Q: The target is the archaeal large ribosomal subunit protein eL30: MDIGRELKIAINTGKVYFGVSQAKKAVRKGEAKLVIVAKNCPEKISGARVYEYPGTNVELGTVCGKPFPISAVTIVNEGESKILRLGE

The starting antibody Fv, numbered sequentially along each chain, is: VH: QVQLVQSGAEVKKPGASVKVSCKASGYTFTSYVTHWVRQAPGQGLEWMGYIGRLDSLAKYHQNFKDRVTMTRDTSISTAYMELSRLRSDDTAVYYCARRQDPYQPSGGLAYWGQGTTVTVSS VL: DIVMSQSPSSLSASVGDRVTITCKSSQSLLSKKLGNSDLAWYQQKPGKSPKLLIYWAKKLESGVPDRFSGSGSGTDFTLTISSLQPEDFATYYCQQDYDGVTFGQGTKLEIK

Modelled complex:
């Protein structure tokens, strides 16, 4: 799976949040289907399915097509992406 | 009530282009992608691609990638599919379609337009 | 593309019959993390748009009569109509959504 490609599809066709604060909020609401965390994410995310991205928050931001670091990406709706198949 | 209403039938010559419209109502258009599927006479269904929720992002099946353009106008809740360099084997009914729910992924296309017949003949 | 092969290509049956239509995929449609198979079934009558019957191989779409049911997982899938009604004579398509979107070639169900 090309994680960057599937993340861009999820962002464009589904519903995705960026950042640890948004991830925690989505988990508390029960709407997080998957949280993808950078290796250097400063906080642990619990209460939802978590996948560790094999890179830093700078690299995760880049694969999401963003010019800023992203420590956590929350998939609320995968849309047309296959991102929920991570780790298969 | 979810509804997808397509533009009328078209007759084209080989080498021309066709642009089919799909007007959506009964739902928040910008919350869903719009898929396009065609069906040649007496044949099965063929997926062509989709236009995403954000501007300009589309995904096309490889068979149409060089000839199809999918766009939308969110101000009138309308999706478009344009197929260029038409051939006789592009004669088909063209459908727009939408999935069930943006908050629960579905395994299928729940809502369909009525179809637009495109005939390509010399 | 994942190839979807339907069987039979056509069949004749009478009202009240139990009918089974099969669909095979060239690779597994099972999402191990989600536990479902990305397969849908459609009904299409002449001159009409396809109508979604079943999704995730087994889940009945809202408003579809319960005489329709889906079964199978992985590569082998079945649509069953438990007691045919006059309105059920149509063409039926399976569709995978695991990698891209592809449809089976169709099964035409005709009155005997």
């Amino acid at each position: 799976m090309d994680i960057g490609r599937e993340l861009k599809i999820a962002i464009n066709t589904g519903k995705v949040y960026f950042g640890v604060s948004q991830a925690k909020k989505a988990v508390r609401k029960g709407e997080a289907k998957l949280v993808i965390v950078a290796k250097n994410c400063p906080e642990k995310i619990s209460g939802a399915r978590v996948y560790e991205y094999p890179g830093t928050n700078v690299e995760l931001g880049t694969v999401c097509g963003k010019p800023f670091p992203i420590s956590a990406v929350t998939i609320v709706n995968e849309g047309e992406s296959k991102i929920l198949r991570l780790g298969e | 009530q979810v509804q997808l209403v397509q533009s009328g039938a078209e007759v084209k010559k080989p080498g021309a282009s066709v642009k089919v419209s799909c007007k959506a109502s009964g739902y928040t258009f910008t919350s869903y992608v719009t898929h396009w599927v065609r069906q040649a006479p007496g044949q099965g269904l063929e997926w062509m691609g989709y236009i995403g929720r954000l501007d300009s992002l589309a995904k096309y099946h490889q068979n149409f990638k060089d000839r199809v353009t999918m766009t939308r106008d969110t101000s009138i809740s309308t999706a478009y599919m344009e197929l260029s360099r038409l051939r006789s084997d592009d004669t088909a009914v063209y459908y727009c379609a939408r999935r069930q729910d943006p908050y629960q992924p579905s395994g299928g296309l729940a809502y369909w337009g009525q179809g637009t017949t495109v005939t390509v003949s010399s | 593309d994942i190839v979807m092969s339907q069987s039979p290509s056509s069949l004749s049956a009478s009202v009240g019959d139990r009918v089974t239509i099969t669909c095979k995929s060239s690779q597994s449609l099972l999402s191990k993390k989600l536990g479902n198979s990305d397969l849908a079934w459609y009904q299409q009558k002449p001159g009409k748009s396809p109508k979604l019957l079943i999704y995730w191989a087994k889940k009945l779409e809202s408003g579809v009569p319960d005489r329709f049911s889906g079964s199978g997982s992985g590569t082998d899938f079945t649509l069953t109509i438990s007691s045919l009604q006059p309105e059920d004579f149509a063409t039926y398509y399976c569709q995978q959504d695991y990698d891209g979107v592809t449809f089976g070639q169709g099964t035409k169900l005709e009155i005997k």

A: All structures and binding effects here are predictions from assessing modelled interfaces, not measurements.

Q: One mutant has VH Y to R at position 50, R to S at position 53 and Q to Y at position 104. Y50 rests against target T13 and E80, R53 hydrogen-bonds to the target backbone at I11, N12 and G14, and Q104 grazes target K33. Should this combination be avoided?

A: Yes, predicted binding drops sharply, so the start remains the baseline. No reliable pose emerges. Losing R53's hydrogen bonds is a plausible cause, but the edits cannot be separated.

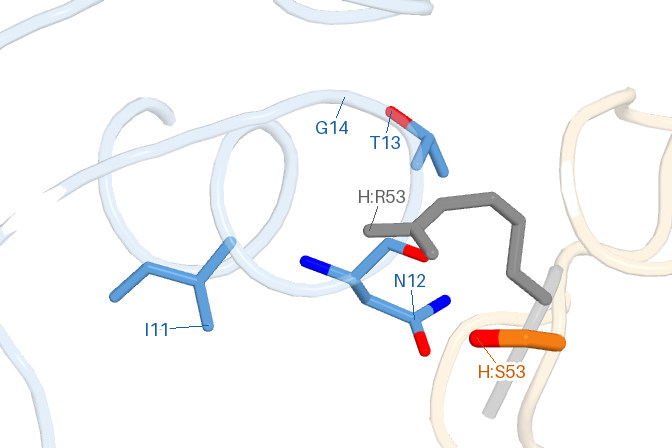
VH R to S at position 53 is overlaid on the baseline pose, with the old side chain gray, the new one orange and target I11 to G14 blue. Throughout, dashed lines are the polar contacts of just the one model drawn; the discussion ignores those that don't recur across predictions.

Q: Take VH H to G at position 35, G to L at position 52 and Q to Y at position 104. H35 hydrogen-bonds to target E80, G52 brushes target N12 and T13, and Q104 grazes target K33. Does binding get worse or better?

A: Much worse, the model predicts, with no dependable pose. Glycine cannot make histidine's side-chain bond, and leucine may crowd the target, though no single edit can be blamed.

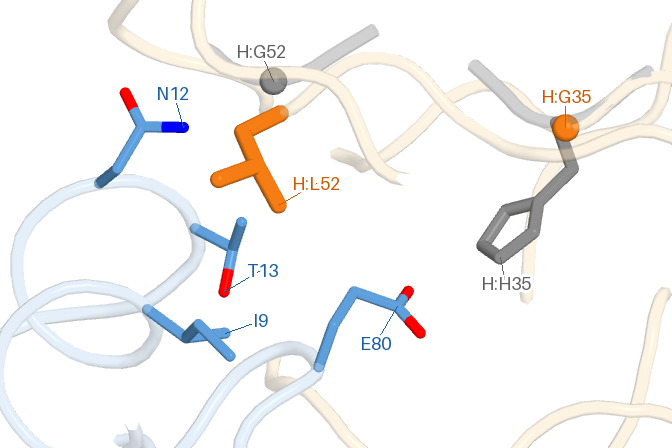
VH G to L at position 52 and H to G at position 35 are overlaid on the baseline pose near target I9, N12, T13 and E80.

Q: Consider VH R to L at position 53 and L to A at position 54, with VL L to P at position 34. R53 bonds to the target backbone, while L54 meets target N12 and L34 meets target L84. Does this strengthen or weaken the complex?

A: It is predicted to weaken it. The new contacts are uncertain, but lost hydrogen bonds, reduced packing or a loop constrained by proline could each contribute.

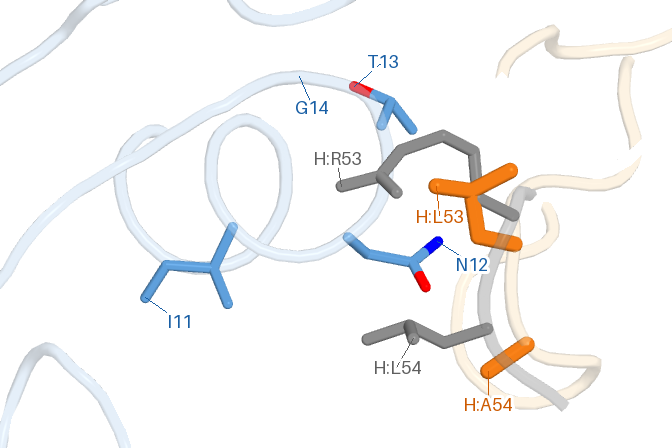
VH R to L at position 53 and L to A at position 54 are overlaid on the baseline pose beside target I11 to G14.

Q: VH R to E at position 53, alone, replaces the CDR-H2 arginine that bonds to target I11, N12 and G14. How does this mutant bind compared with the baseline?

A: It is predicted to bind far more weakly, and cannot be placed reliably. Arginine's side chain donates hydrogen bonds to backbone carbonyls and glutamate's cannot, which probably explains the loss.

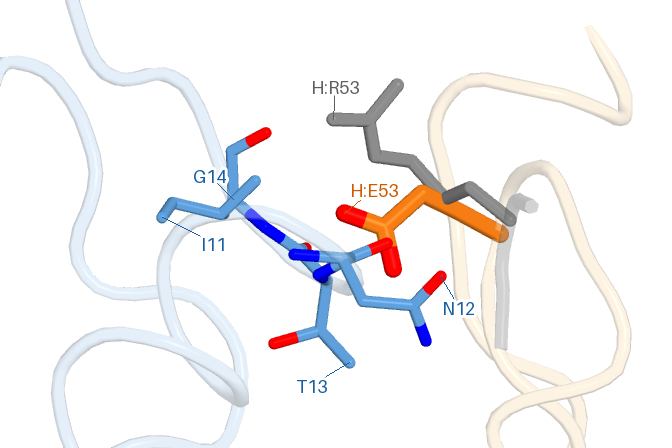
VH R to E at position 53 is overlaid on the baseline pose beside target I11 to G14.

Q: VL Y98, in CDR-L3, lies against target R85 and hydrogen-bonds to it through both backbone and side chain. Should Y to H at position 98 be avoided?

A: Yes, computed binding falls steeply. There is no trustworthy pose, but the smaller histidine probably cannot reproduce tyrosine's packing and the reach of its hydroxyl.

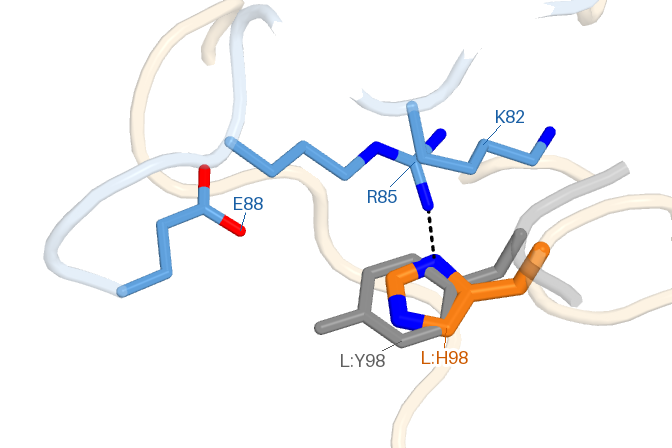
VL Y to H at position 98 is shown with target K82, R85 and E88.

Q: Take VH Q to S at position 104, with VL N to R at position 36 and V to Y at position 101. Q104 grazes target K33, while N36 and V101 make no consistent contact. Does binding get worse or better?

A: Much better, the model predicts, and this becomes the baseline. VL R36 forms a salt bridge with target E78, VL Y101 hydrogen-bonds to target E80, and VH S104 has no stable contact. VL D97 loses both its salt bridge to target K82 and its unfavorable closeness to E80. The longer VL side chains probably help by reaching this acidic loop, though the mutant isolates neither.

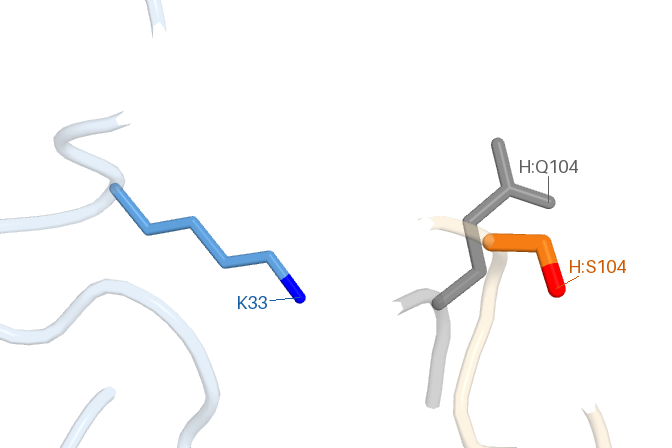
VH Q to S at position 104 is shown with target K33.

Q: Consider VH V to Q at position 33, with VL L to R at position 30 and K to E at position 33. V33 meets target T13 and E80, and L30 skims target E88. VL K33 lies against target G87 and E88, bonding to E88 through backbone, but is near the positive target R49. Does this strengthen or weaken the complex?

A: It weakens the modelled complex greatly, leaving no credible pose. Glutamine may fit poorly in valine's space, and glutamate might repel target E88, but the cause is unresolved.

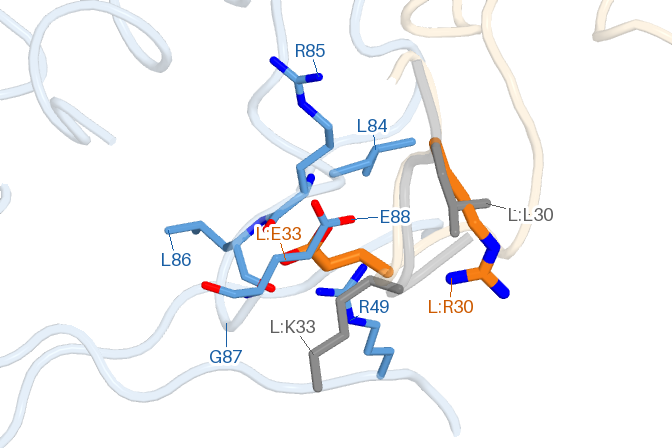
VL K to E at position 33 and L to R at position 30 are overlaid on the baseline pose near target R49 and L84 to E88.

Q: VH G52 only brushes target N12 and T13. How does G to S at position 52 compare with the baseline?

A: It is expected to bind more weakly. Serine settles against target N12, so the contacts do not explain the drop. The loop may need glycine's small size or backbone freedom.

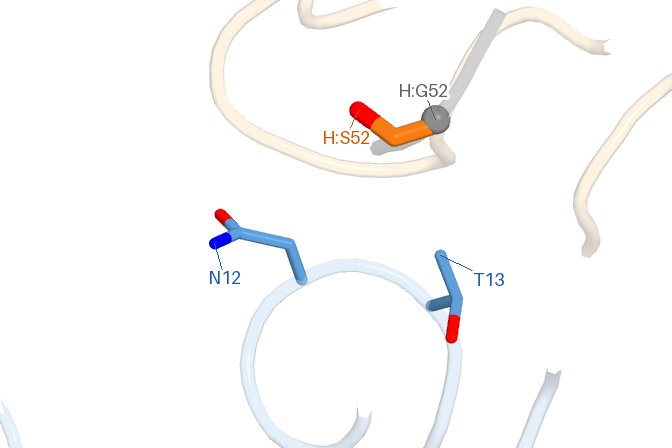
VH G to S at position 52 is shown with target N12 and T13.

Q: Another mutant has VH H to E at position 35, R to S at position 53 and K to D at position 59. H35 bonds to target E80, R53 holds the target backbone, and K59 sits near the like-charged target R5. Should it be avoided?

A: Yes, predicted binding drops heavily, and the pose is uncertain. Placing an acid beside target E80 and removing VH R53 probably outweigh any charge relief at position 59.

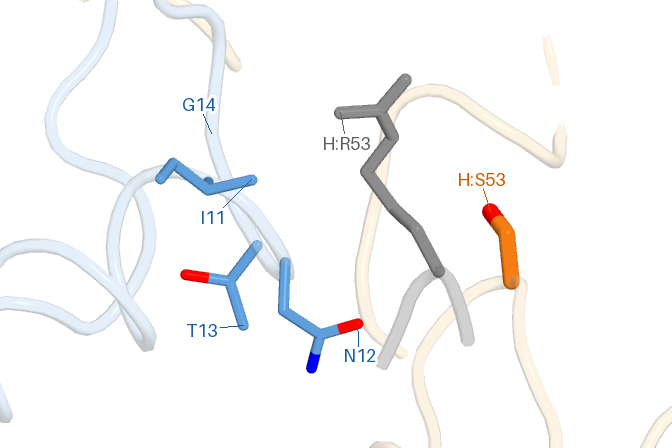
VH R to S at position 53 is overlaid on the baseline pose beside target I11 to G14.

Q: VL Y101 hydrogen-bonds to target E80. Does binding get worse or better with Y to I at position 101?

A: Worse, by prediction. Isoleucine makes no lasting contact, and VL D97 is again close to the like-charged target E80. Valine made no steady contact here either, suggesting that tyrosine's length and hydroxyl matter.

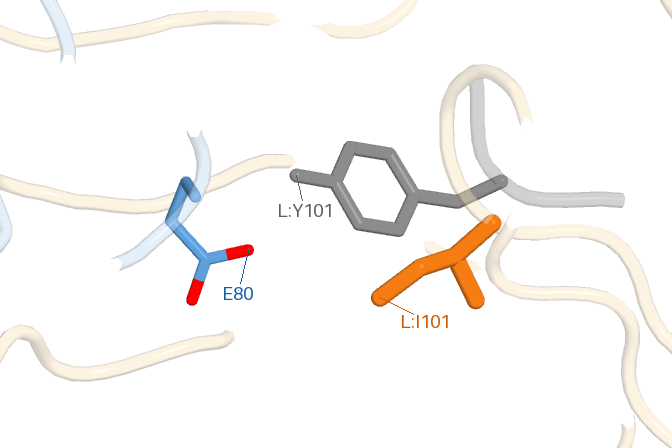
VL Y to I at position 101 is shown with target E80.

Q: Take VL L to D at position 30, S to G at position 31 and K to R at position 33. In this CDR-L1 stretch, L30 skims target E88, S31 meets target R85, and K33 lies along target G87 and E88. Does this strengthen or weaken the complex?

A: It is predicted to weaken it. VL R33 gains a hydrogen bond to the backbone of target G87 but presses against the positive target R49. VL D30 has no regular contact, and G31 only grazes target E88. Lost packing on R85 or a looser loop may outweigh the new bond.

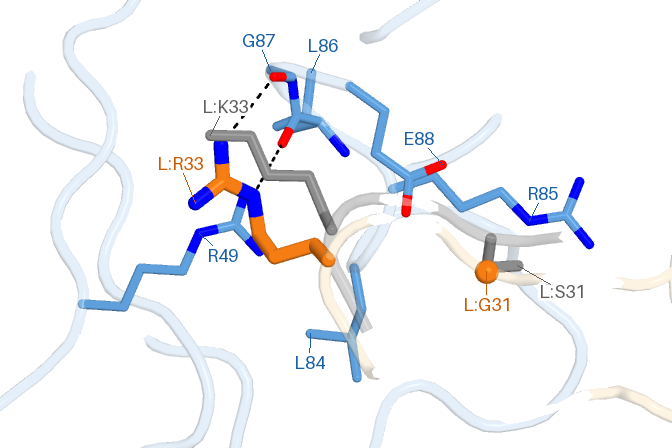
VL K to R at position 33 and S to G at position 31 are shown with target R49 and L84 to E88.

Q: VL D97 makes a backbone hydrogen bond to target K82. How does D to Q at position 97 compare with the baseline?

A: Predicted binding is about the same, and the baseline keeps aspartate. Glutamine loses that bond and lightly touches target R85, suggesting that aspartate is not essential here.

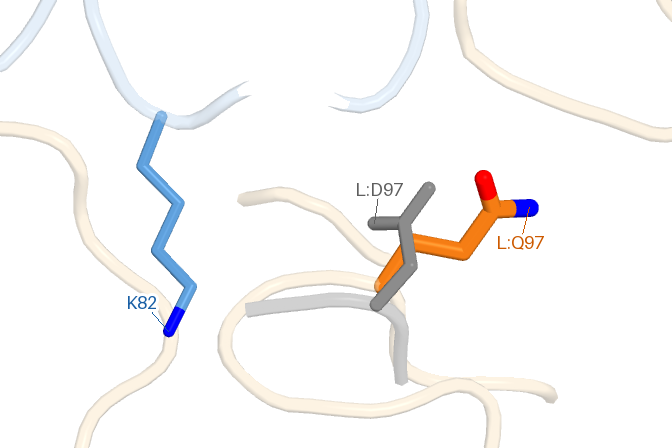
VL D to Q at position 97 is shown with target K82.

Q: VH L57 rests on target N12 and makes a backbone hydrogen bond to it. Should L to F at position 57 be avoided?

A: No, it boosts predicted binding and joins the baseline. Phenylalanine loses that bond but spreads over target I9, N12 and T13, while VH Y103 gains a backbone hydrogen bond to target K33. The broad ring probably covers this helix face better.

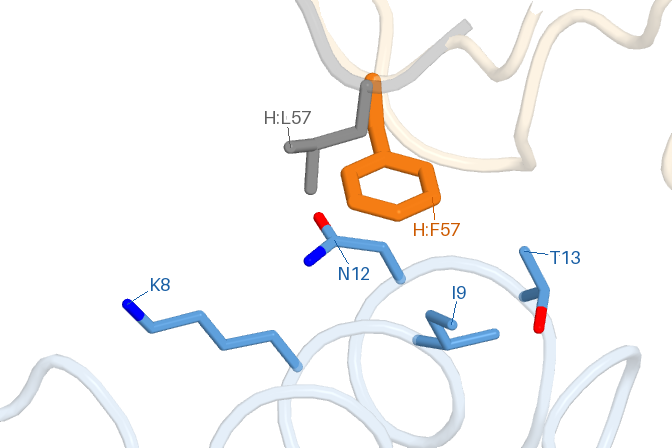
VH L to F at position 57 is shown with target K8, I9, N12 and T13.

Q: VH P105, in CDR-H3, sits against target E78 and G79. Does binding get worse or better with P to S at position 105?

A: Better, the model predicts, and the edit is carried forward. Serine only skims target N77 and E78, but VH Y103 now lies against target G14 and N77. Backbone bonds from VH P102 to target N77 and from Y103 to target K33 disappear. Removing proline may let the loop seat Y103 more favorably.

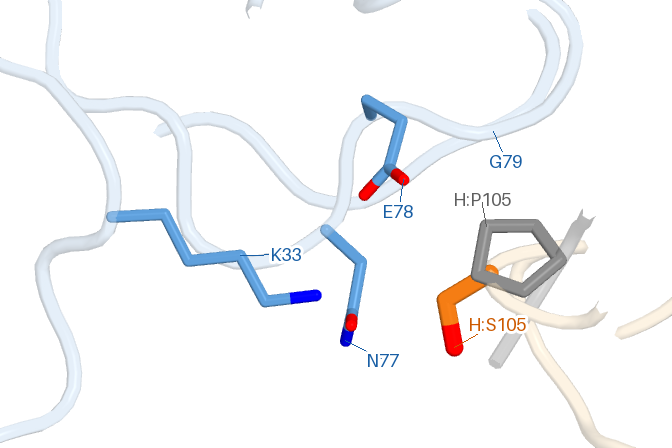
VH P to S at position 105 is shown with target K33, N77, E78 and G79.

Q: Consider VH Y to L at position 50 and R to K at position 53, with VL R to G at position 36. Y50 meets target T13 and E80, R53 bonds to target N12 and G14, and R36 pairs with target E78. Does this strengthen or weaken the complex?

A: It weakens the modelled complex, so the baseline stands. VH K53 keeps arginine's contacts, but VH L50 loses target T13, the E78 salt bridge vanishes, and VH Y103 leaves target G14 and K15. Those losses seem likelier causes than the lysine, though none is isolated.

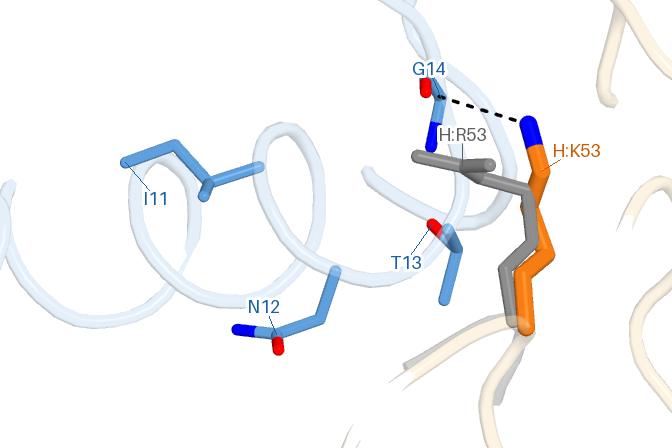
VH R to K at position 53 is shown with target I11 to G14.

Q: Which design ranks best overall?

A: The one carrying VH F57, S104 and S105 with VL R36 and Y101. It is predicted to bind far better than the start, with a confidently modelled interface: VH: QVQLVQSGAEVKKPGASVKVSCKASGYTFTSYVTHWVRQAPGQGLEWMGYIGRLDSFAKYHQNFKDRVTMTRDTSISTAYMELSRLRSDDTAVYYCARRQDPYSSSGGLAYWGQGTTVTVSS VL: DIVMSQSPSSLSASVGDRVTITCKSSQSLLSKKLGRSDLAWYQQKPGKSPKLLIYWAKKLESGVPDRFSGSGSGTDFTLTISSLQPEDFATYYCQQDYDGYTFGQGTKLEIK

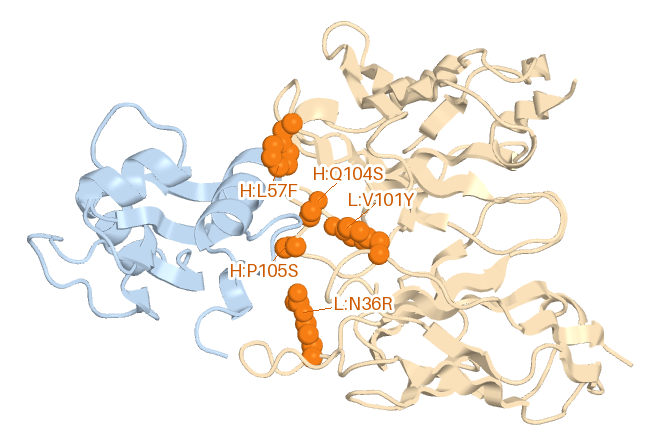
The whole final complex shows the target in pale blue, the binder in pale orange and side chains that differ from the start as orange spheres.

Q: What does this target want from a binder?

A: Along target K8 to G14, the predictions favor a long, positive hydrogen-bond donor at VH 53, glycine at VH 52 and an aromatic ring at VH 57.

Around the acidic target E78 and E80, they favor positive charges and donors: VL R36 and Y101, and VH H35 and R99, joined in the final model by VH S104. VH V33, Y50 and Y103 supply packing, and serine is preferred to proline at VH 105. Near the target's C terminus, they favor tyrosine at VL 98 against target R85, with VL K32, K33 and L34 alongside.

They argue against glutamate at VH 53, serine at VH 52, histidine at VL 98 and isoleucine at VL 101. Acids facing target E80 or E88 also look unfavorable, although that evidence comes only from combined edits.